Engineer: The target is a bacterial RelE family toxin: MLFVETSLFTNLLSGYLSDDEYREFQTFIAENLDAGDVIRGSGGIRKIRWAAKGKGKRGGVRIIYYWQRVDSHIYLITLYAKNEMEDLSPAEIAALKRMVEAWNR

The starting nanobody, numbered sequentially like the target, is: EVQLLESGGGEVQPGGSLRLSCAASGFTISDSAMSWYRQAPGKQREWVSTILPGGLKGYAESVKGRFTISRDNAKNTLYLQMSSLRAEDTAVYYCATNDPDDPLSWFGDPKYWGQGTLVTVKP

Predicted complex (target, then binder):
Amino acid sequence: MLFVETSLFTNLLSGYLSDDEYREFQTFIAENLDAGDVIRGSGGIRKIRWAAKGKGKRGGVRIIYYWQRVDSHIYLITLYAKNEMEDLSPAEIAALKRMVEAWNR
Amino acid sequence: EVQLLESGGGEVQPGGSLRLSCAASGFTISDSAMSWYRQAPGKQREWVSTILPGGLKGYAESVKGRFTISRDNAKNTLYLQMSSLRAEDTAVYYCATNDPDDPLSWFGDPKYWGQGTLVTVKP
């Protein structure tokens, strides 16, 4: 299992999760690859809620990821707190689908 | 060839606003991950903001709520709207892009950098 982070995810990460919280998430998702809800129309992009006890993010964080089954990769795209972002727009979903298609080529 | 040219820097009072621009050539900015970074004197370069194709964006905690990243695809230009500026925002601001020819470049550090534009917020 290989975790691959976008530069956006990497740069955001420490503001939302401690190292220990992130390792707990990685362990969980490696054992529960389909735990996140598939975003309709995205080509398989998933959203999952994760607790962020030590960072003051009430209500936890949302993590957007893609599970590439062929190579057993988890692509970590972005994360945000509930109060920072609404659901992804149709335009954002369409762009994510195109990105997944390019990554699988 | 990929080129990035920043502009819009200058001096401003605390609480003021500036808009930085980054004119891009040699690639289509809507197809690339575009970022702003900054470097204060004597400090390491730090991430400010990124916008992905499709418009997903994020900000460093220190600028969240005060800065807005955007782009104009028709002009092939990236913007950073800065408001509520503080002395701590004084830095050279750099526009950067990942490799536009590599679909996996979204997972790495930026490959191409502009020369920078200086923003000075007076104490």

All structures and binding outcomes here are computed predictions, not measurements.

What does G55R+F107H do to the binder?

Analyst: G55, in CDR2, grazes target E92, while F107, in CDR3, covers target V4, E5, T6, Y75 and W103. Predicted affinity is about unchanged, so the starting design remains the parent sequence. H107 keeps V4 and hydrogen bonds to the E5 backbone, and R55 only brushes target A91. New contacts may offset the lost packing.

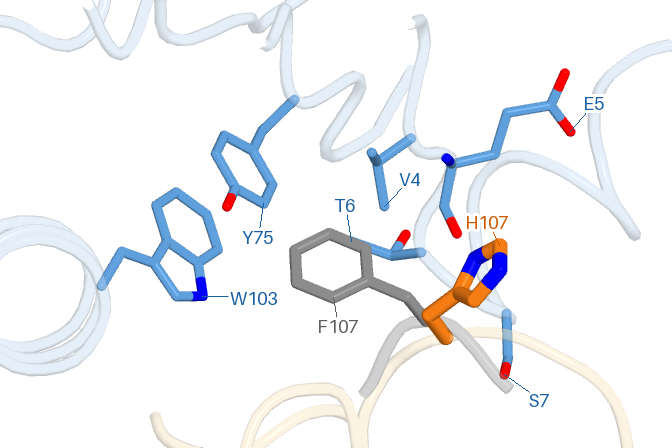
F107H beside target V4, E5, Y75 and W103, with the old side chain gray, the new orange and target residues blue. Throughout, dashed lines are the polar contacts of just the one model drawn; a bond that most other predictions lack is treated as absent in the text.

Engineer: And L52M+L56V+F107V?

Analyst: Besides F107, this replaces two CDR2 leucines: L52 on target L8, and L56 against target M85, L88, E92 and L96. The variant ranks about level and is set aside. M52 adds target T6, V56 meets target T78 and L96, and V107 retains only V4. Broad packing at 107 seems dispensable here.

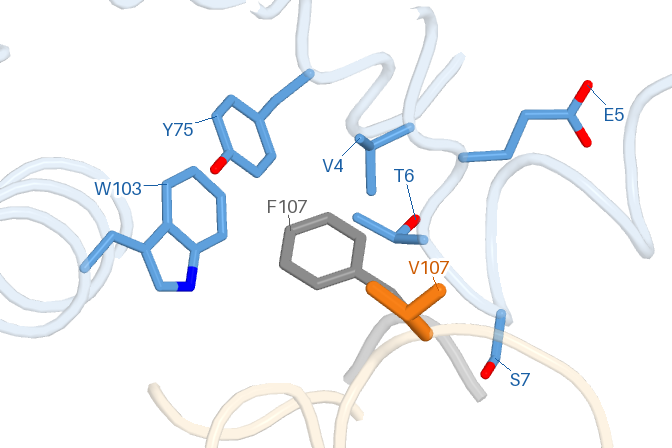
F107V near target V4, Y75 and W103.

Engineer: What about T50M+W106F+F107Q?

Analyst: T50, in CDR2, rests on target L8. W106, next to F107, lies against target M99 and W103 and bonds backbone to backbone with target S7. Predicted affinity increases, making this the parent sequence. M50 reaches S7 as well as L8, F106 meets target T6, Y75 and W103, and Q107 keeps only target V4. S7 gains hydrogen bonds from binder N98 and the backbones of F106 and G108. That network may explain the gain, though no mutation is isolated.

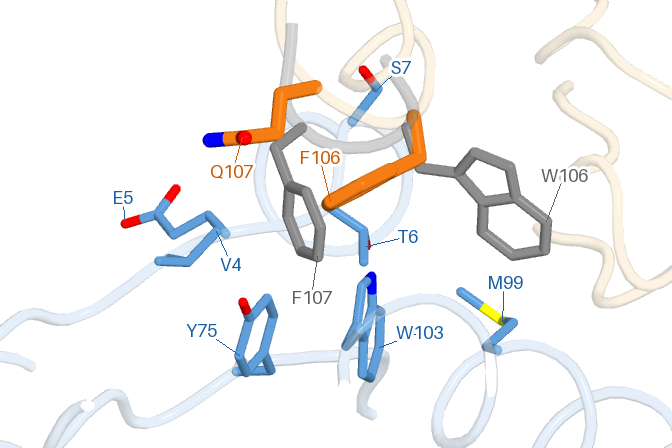
W106F and F107Q among target V4, S7, Y75, M99 and W103.

Engineer: How does N98T+G108D fare?

Analyst: Both original CDR3 residues hydrogen bond to target S7. The variant ranks worse. T98 has no stable contact and D108 merely skims S7, so losing those bonds is the likely cost.

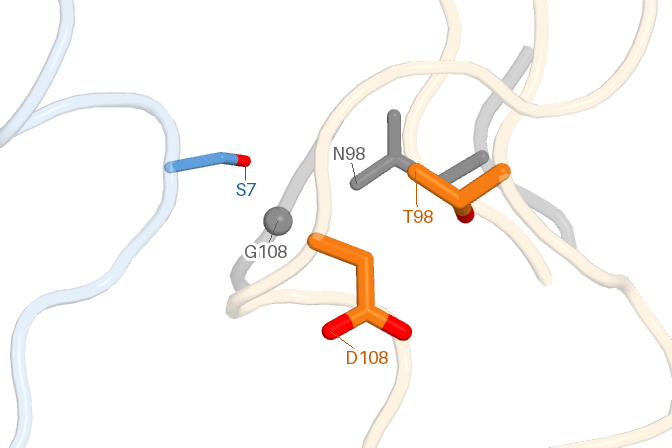
N98T and G108D around target S7.

Engineer: What happens with F106W+Q107F?

Analyst: F106 sits against target T6, Y75 and W103, and Q107 against target V4. Restoring the starting pair is predicted to impair binding. F107 regains its broad patch and W106 moves onto target M99, but binder N98 loses its bond to target S7. Two large rings together may fit less well around that serine.

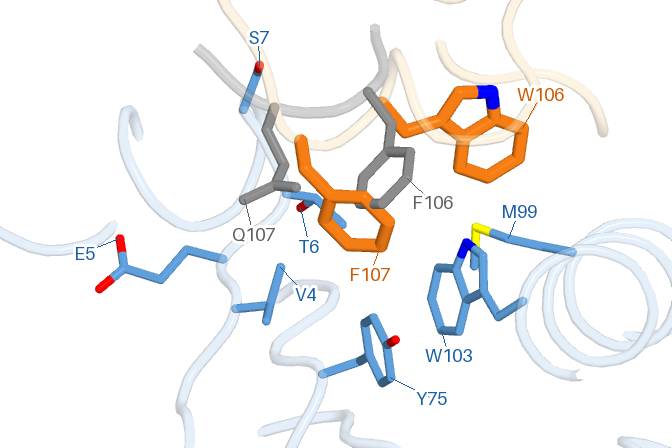
F106W and Q107F beside target V4, S7, M99 and W103.

Engineer: And G58M+F106W?

Analyst: G58, in CDR2, scarcely reaches target L8, while F106 occupies the target's T6, Y75 and W103 patch. Predicted affinity decreases. M58 contacts target L8, L12, Y80 and M85, and W106 meets target M99, but the binder shifts and its M50 and N98 lose target S7. The added packing apparently fails to compensate.

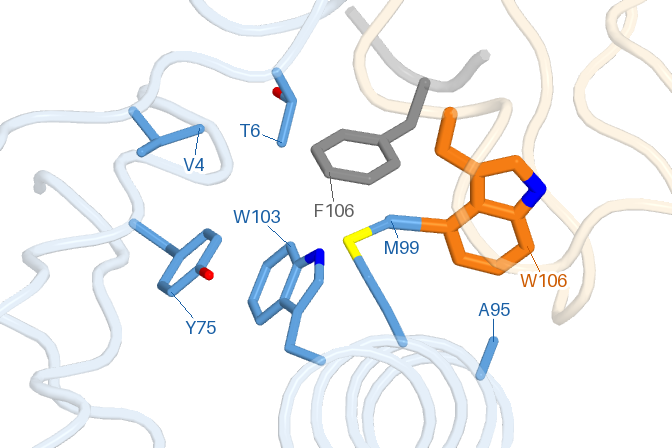
F106W near target Y75, M99 and W103.

Engineer: What does G55R+L56N+F106G give?

Analyst: G55 brushes target A95, L56 leans on target E92 and L96, and F106 supplies the ring beside target Y75 and W103. This ranks far worse, and no reliable binding arrangement emerges. Removing two hydrophobic side chains is a plausible cause, but there are no contacts to confirm it.

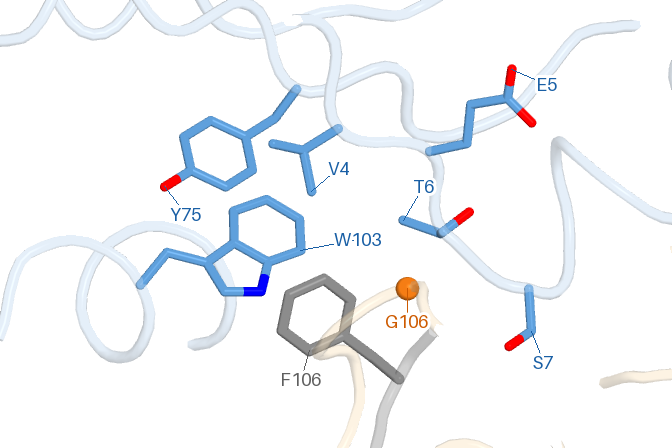
F106G with target T6, Y75 and W103.

Engineer: How about K57I+G108D?

Analyst: K57, in CDR2, grazes target L8, and the G108 backbone bonds to target S7. The pair is predicted to impair binding. I57 remains marginal, while binder positions 98 and 108 both lose their S7 bonds. Both variants containing G108D do worse, suggesting that this spot favors glycine's small size or flexibility.

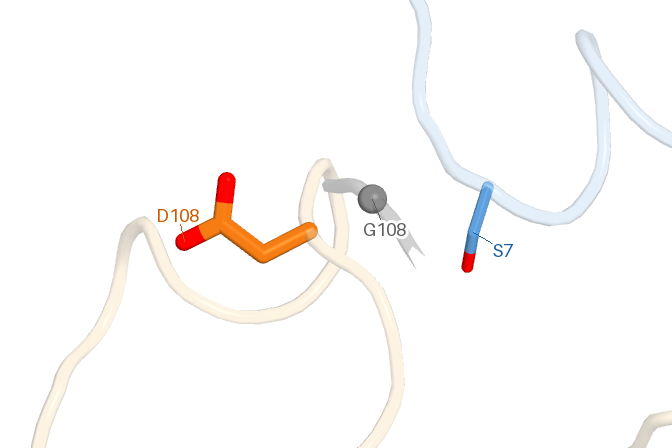
G108D next to target S7.

Engineer: And L52I+L56T?

Analyst: L52 touches target L8 and M99, and L56 touches target E92 and L96. Predicted affinity decreases. I52 keeps only L8, and T56 hydrogen bonds to E92 but gives up L96. Those bonds, which compete with water, probably cannot repay the lost hydrophobic contact.

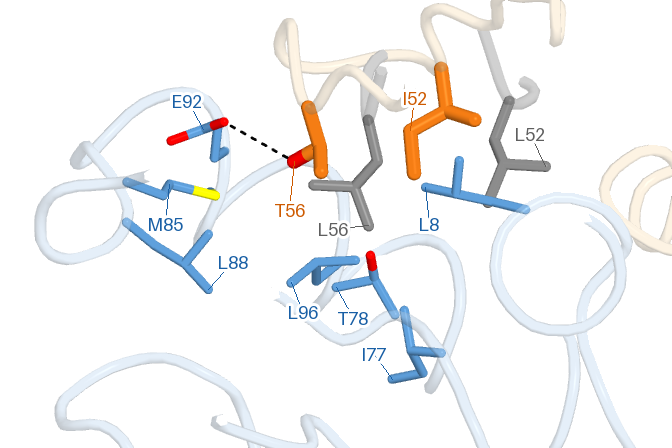
L52I and L56T near target L8, E92 and L96.

Engineer: What comes of G58A+G108I?

Analyst: G58 lies just within reach of target L8, and G108 bonds to target S7 through its backbone. Replacing both sharply decreases predicted affinity. A58 picks up target L12, but I108 only skims S7, and binder M50 and N98 lose their hold on it. Bulk at 108 may disrupt that network, although A58 could contribute.

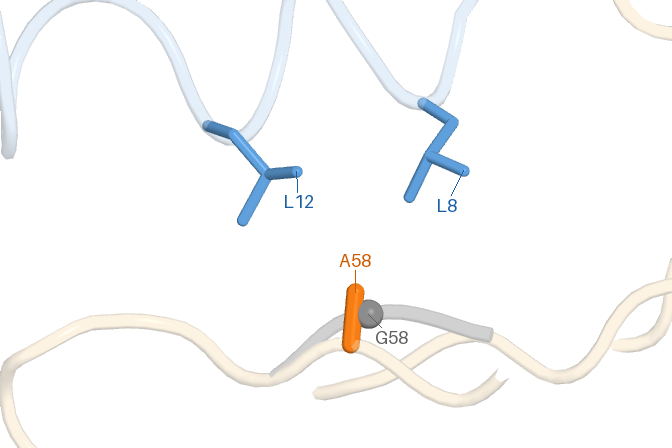
G58A beside target L8 and L12.

Engineer: What about L52F+G58N+F106Y?

Analyst: L52 rests on target L8 and M99, G58 is near L8, and F106 meets target T6, Y75 and W103. The variant ranks far worse and cannot be placed on the target with confidence. All three residues grow, so crowding is possible, but the culprit is unclear.

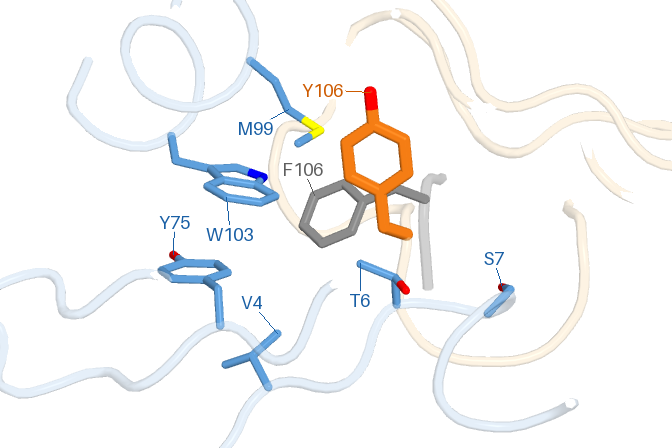
F106Y with target T6, Y75 and W103.

Engineer: How does P53A+G55V+L104N do?

Analyst: P53 in CDR2 and L104 in CDR3 make no lasting contact, and G55 just brushes target A95. These mutations are predicted to improve binding and join the parent sequence. A53 settles against target M99 and V55 against target E92 and A95, while N104 stays out of contact. Binder F106 trades target W103 for M99. Compact nonpolar groups plausibly suit this helical surface, though the credit cannot be divided.

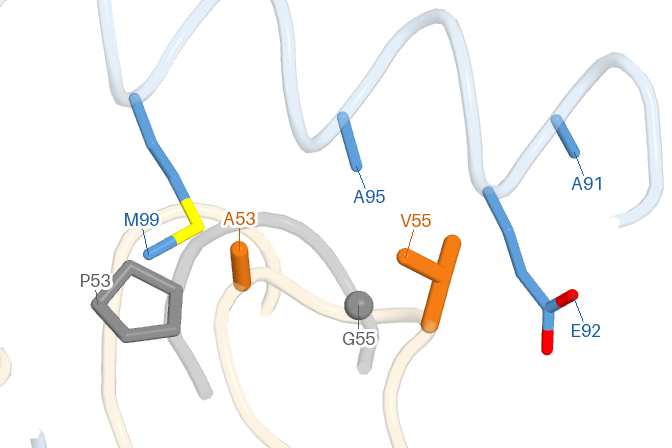
P53A and G55V facing target E92, A95 and M99.

Engineer: And M50H+L56Y+Q107Y?

Analyst: M50 contacts target S7 and L8, L56 target E92, and Q107 target V4. This ranks worse. H50 and Y107 keep the same partners, while Y56 spreads over target I64, I77, T78, M85 and L96. The contacts do not explain the decline, and touching more residues is no guarantee of a better fit.

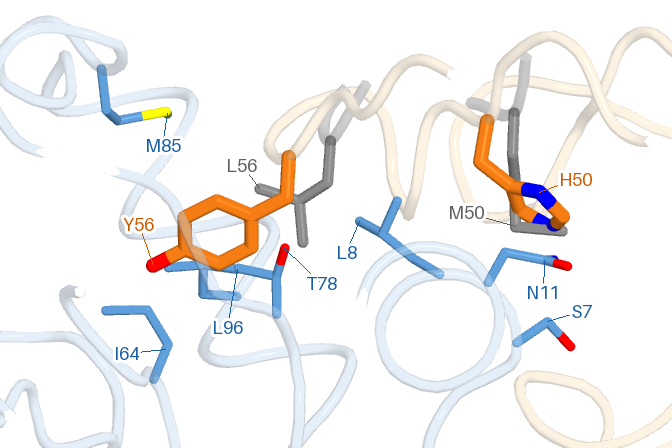
M50H and L56Y among target S7, L8, T78, M85 and L96.

Engineer: What happens with M50T+S105P+Q107F?

Analyst: M50 again starts on target S7 and L8 and Q107 on target V4, while S105, in CDR3, has no stable partner. Predicted affinity holds roughly steady, and the parent sequence stays. F107 covers target V4, E5, T6, Y75 and W103, T50 loses S7, and P105 adds no contact. A gain and a loss may cancel.

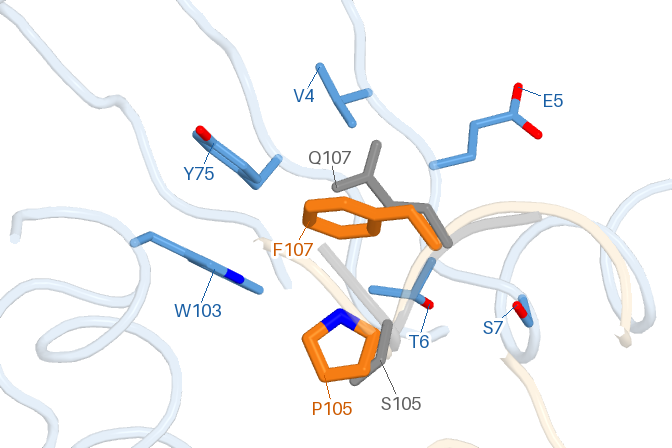
S105P and Q107F with target V4, Y75 and W103.

Engineer: What about L52H+G58R+F106W?

Analyst: L52 now spans target T6, L8 and M99, G58 grazes target L8 and L12, and F106 touches M99 while bonding to target S7. Predicted affinity decreases greatly. H52 retains only L8. R58 forms a salt bridge with target E92 and W106 packs broadly, yet neither rescues the variant. A polar ring in a hydrophobic site, or bulk at 58, may be responsible.

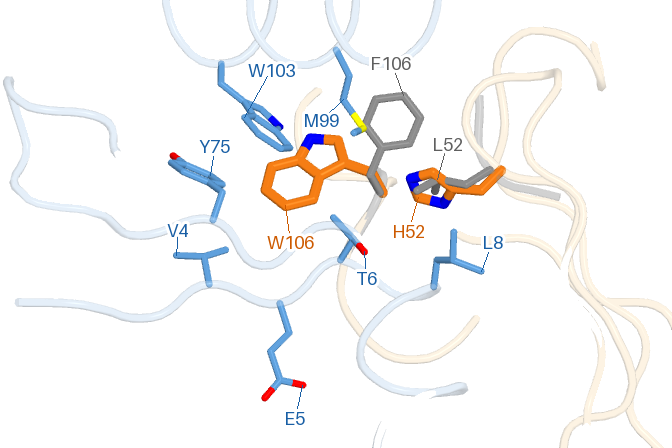
L52H and F106W near target T6, L8, M99 and W103.

Engineer: And M50T+A53P?

Analyst: M50 lies against target S7 and L8, and A53 against target M99. Reverting both ranks worse. T50 keeps only L8, P53 just skims target A95, and binder F106 moves from M99 to target W103. This suggests that at least one of M50 and A53 is useful.

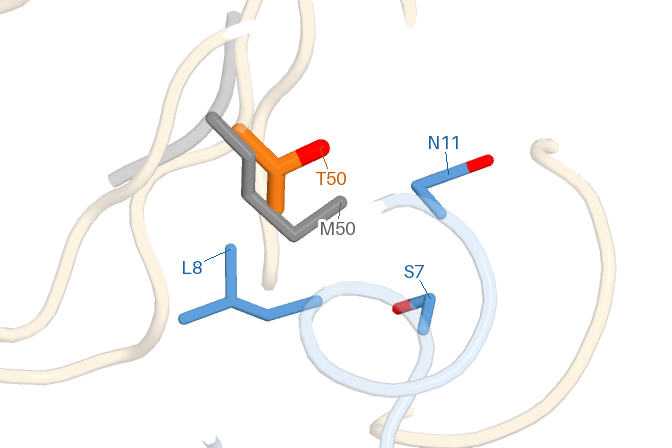
M50T beside target S7, L8 and N11.

Engineer: What does F106H+Q107F do?

Analyst: F106 rests on target M99 with its backbone bonded to target S7, and Q107 touches only target V4. Predicted affinity increases, and both mutations are kept. H106 preserves those contacts and adds packing and a hydrogen bond with target W103. F107 covers target V4, E5, T6, Y75 and W103. Since Q107F brings no net gain in earlier combinations, the smaller, polar histidine may be a better neighbor for it.

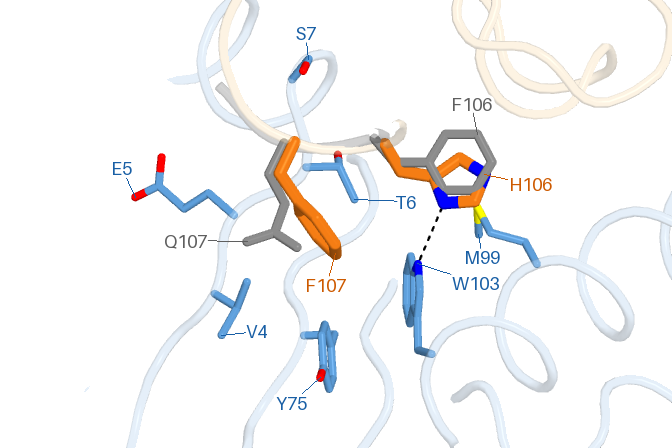
F106H and Q107F among target V4, S7, Y75, M99 and W103.

Engineer: Which design ranks best overall?

Analyst: That variant, which carries T50M+P53A+G55V+L104N+W106H relative to the start and ranks far better than it, with a confidently predicted interface: EVQLLESGGGEVQPGGSLRLSCAASGFTISDSAMSWYRQAPGKQREWVSMILAGVLKGYAESVKGRFTISRDNAKNTLYLQMSSLRAEDTAVYYCATNDPDDPNSHFGDPKYWGQGTLVTVKP

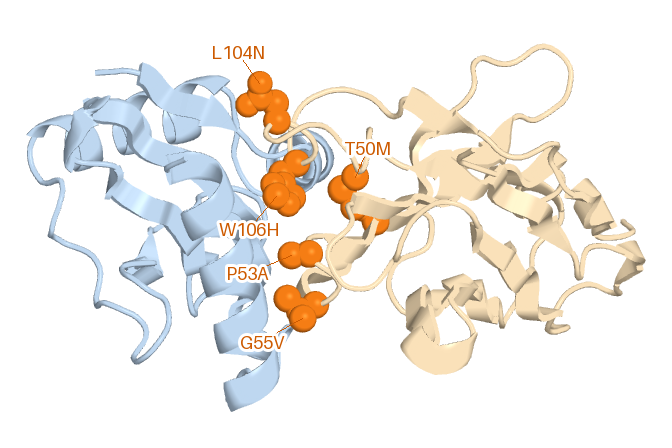
The final complex, with the target pale blue, the binder pale orange and side chains that differ from the start as orange spheres.

Engineer: What does this target want from a binder?

Analyst: The predictions favor hydrogen bonds around target S7, supplied by binder N98 and the backbones at 106 and 108, with glycine at 108. Beside them, they favor histidine at 106 against target M99 and W103, paired with phenylalanine at 107 across the target's V4 and Y75 patch.

In CDR2, they favor nonpolar side chains of modest size: M50 and L52 on target L8, A53 on target M99, and V55 and L56 on target L96. The framework contributes too, though it is never varied: W47 lies on target N11 and L12, and K64 pairs with target Y16 and E84.

They disfavor replacing G58 or G108, putting polar residues at 52 or 56, and using glycine, tyrosine or tryptophan at 106. Each of these cautions comes from combined mutations, so the role of any single substitution remains an inference.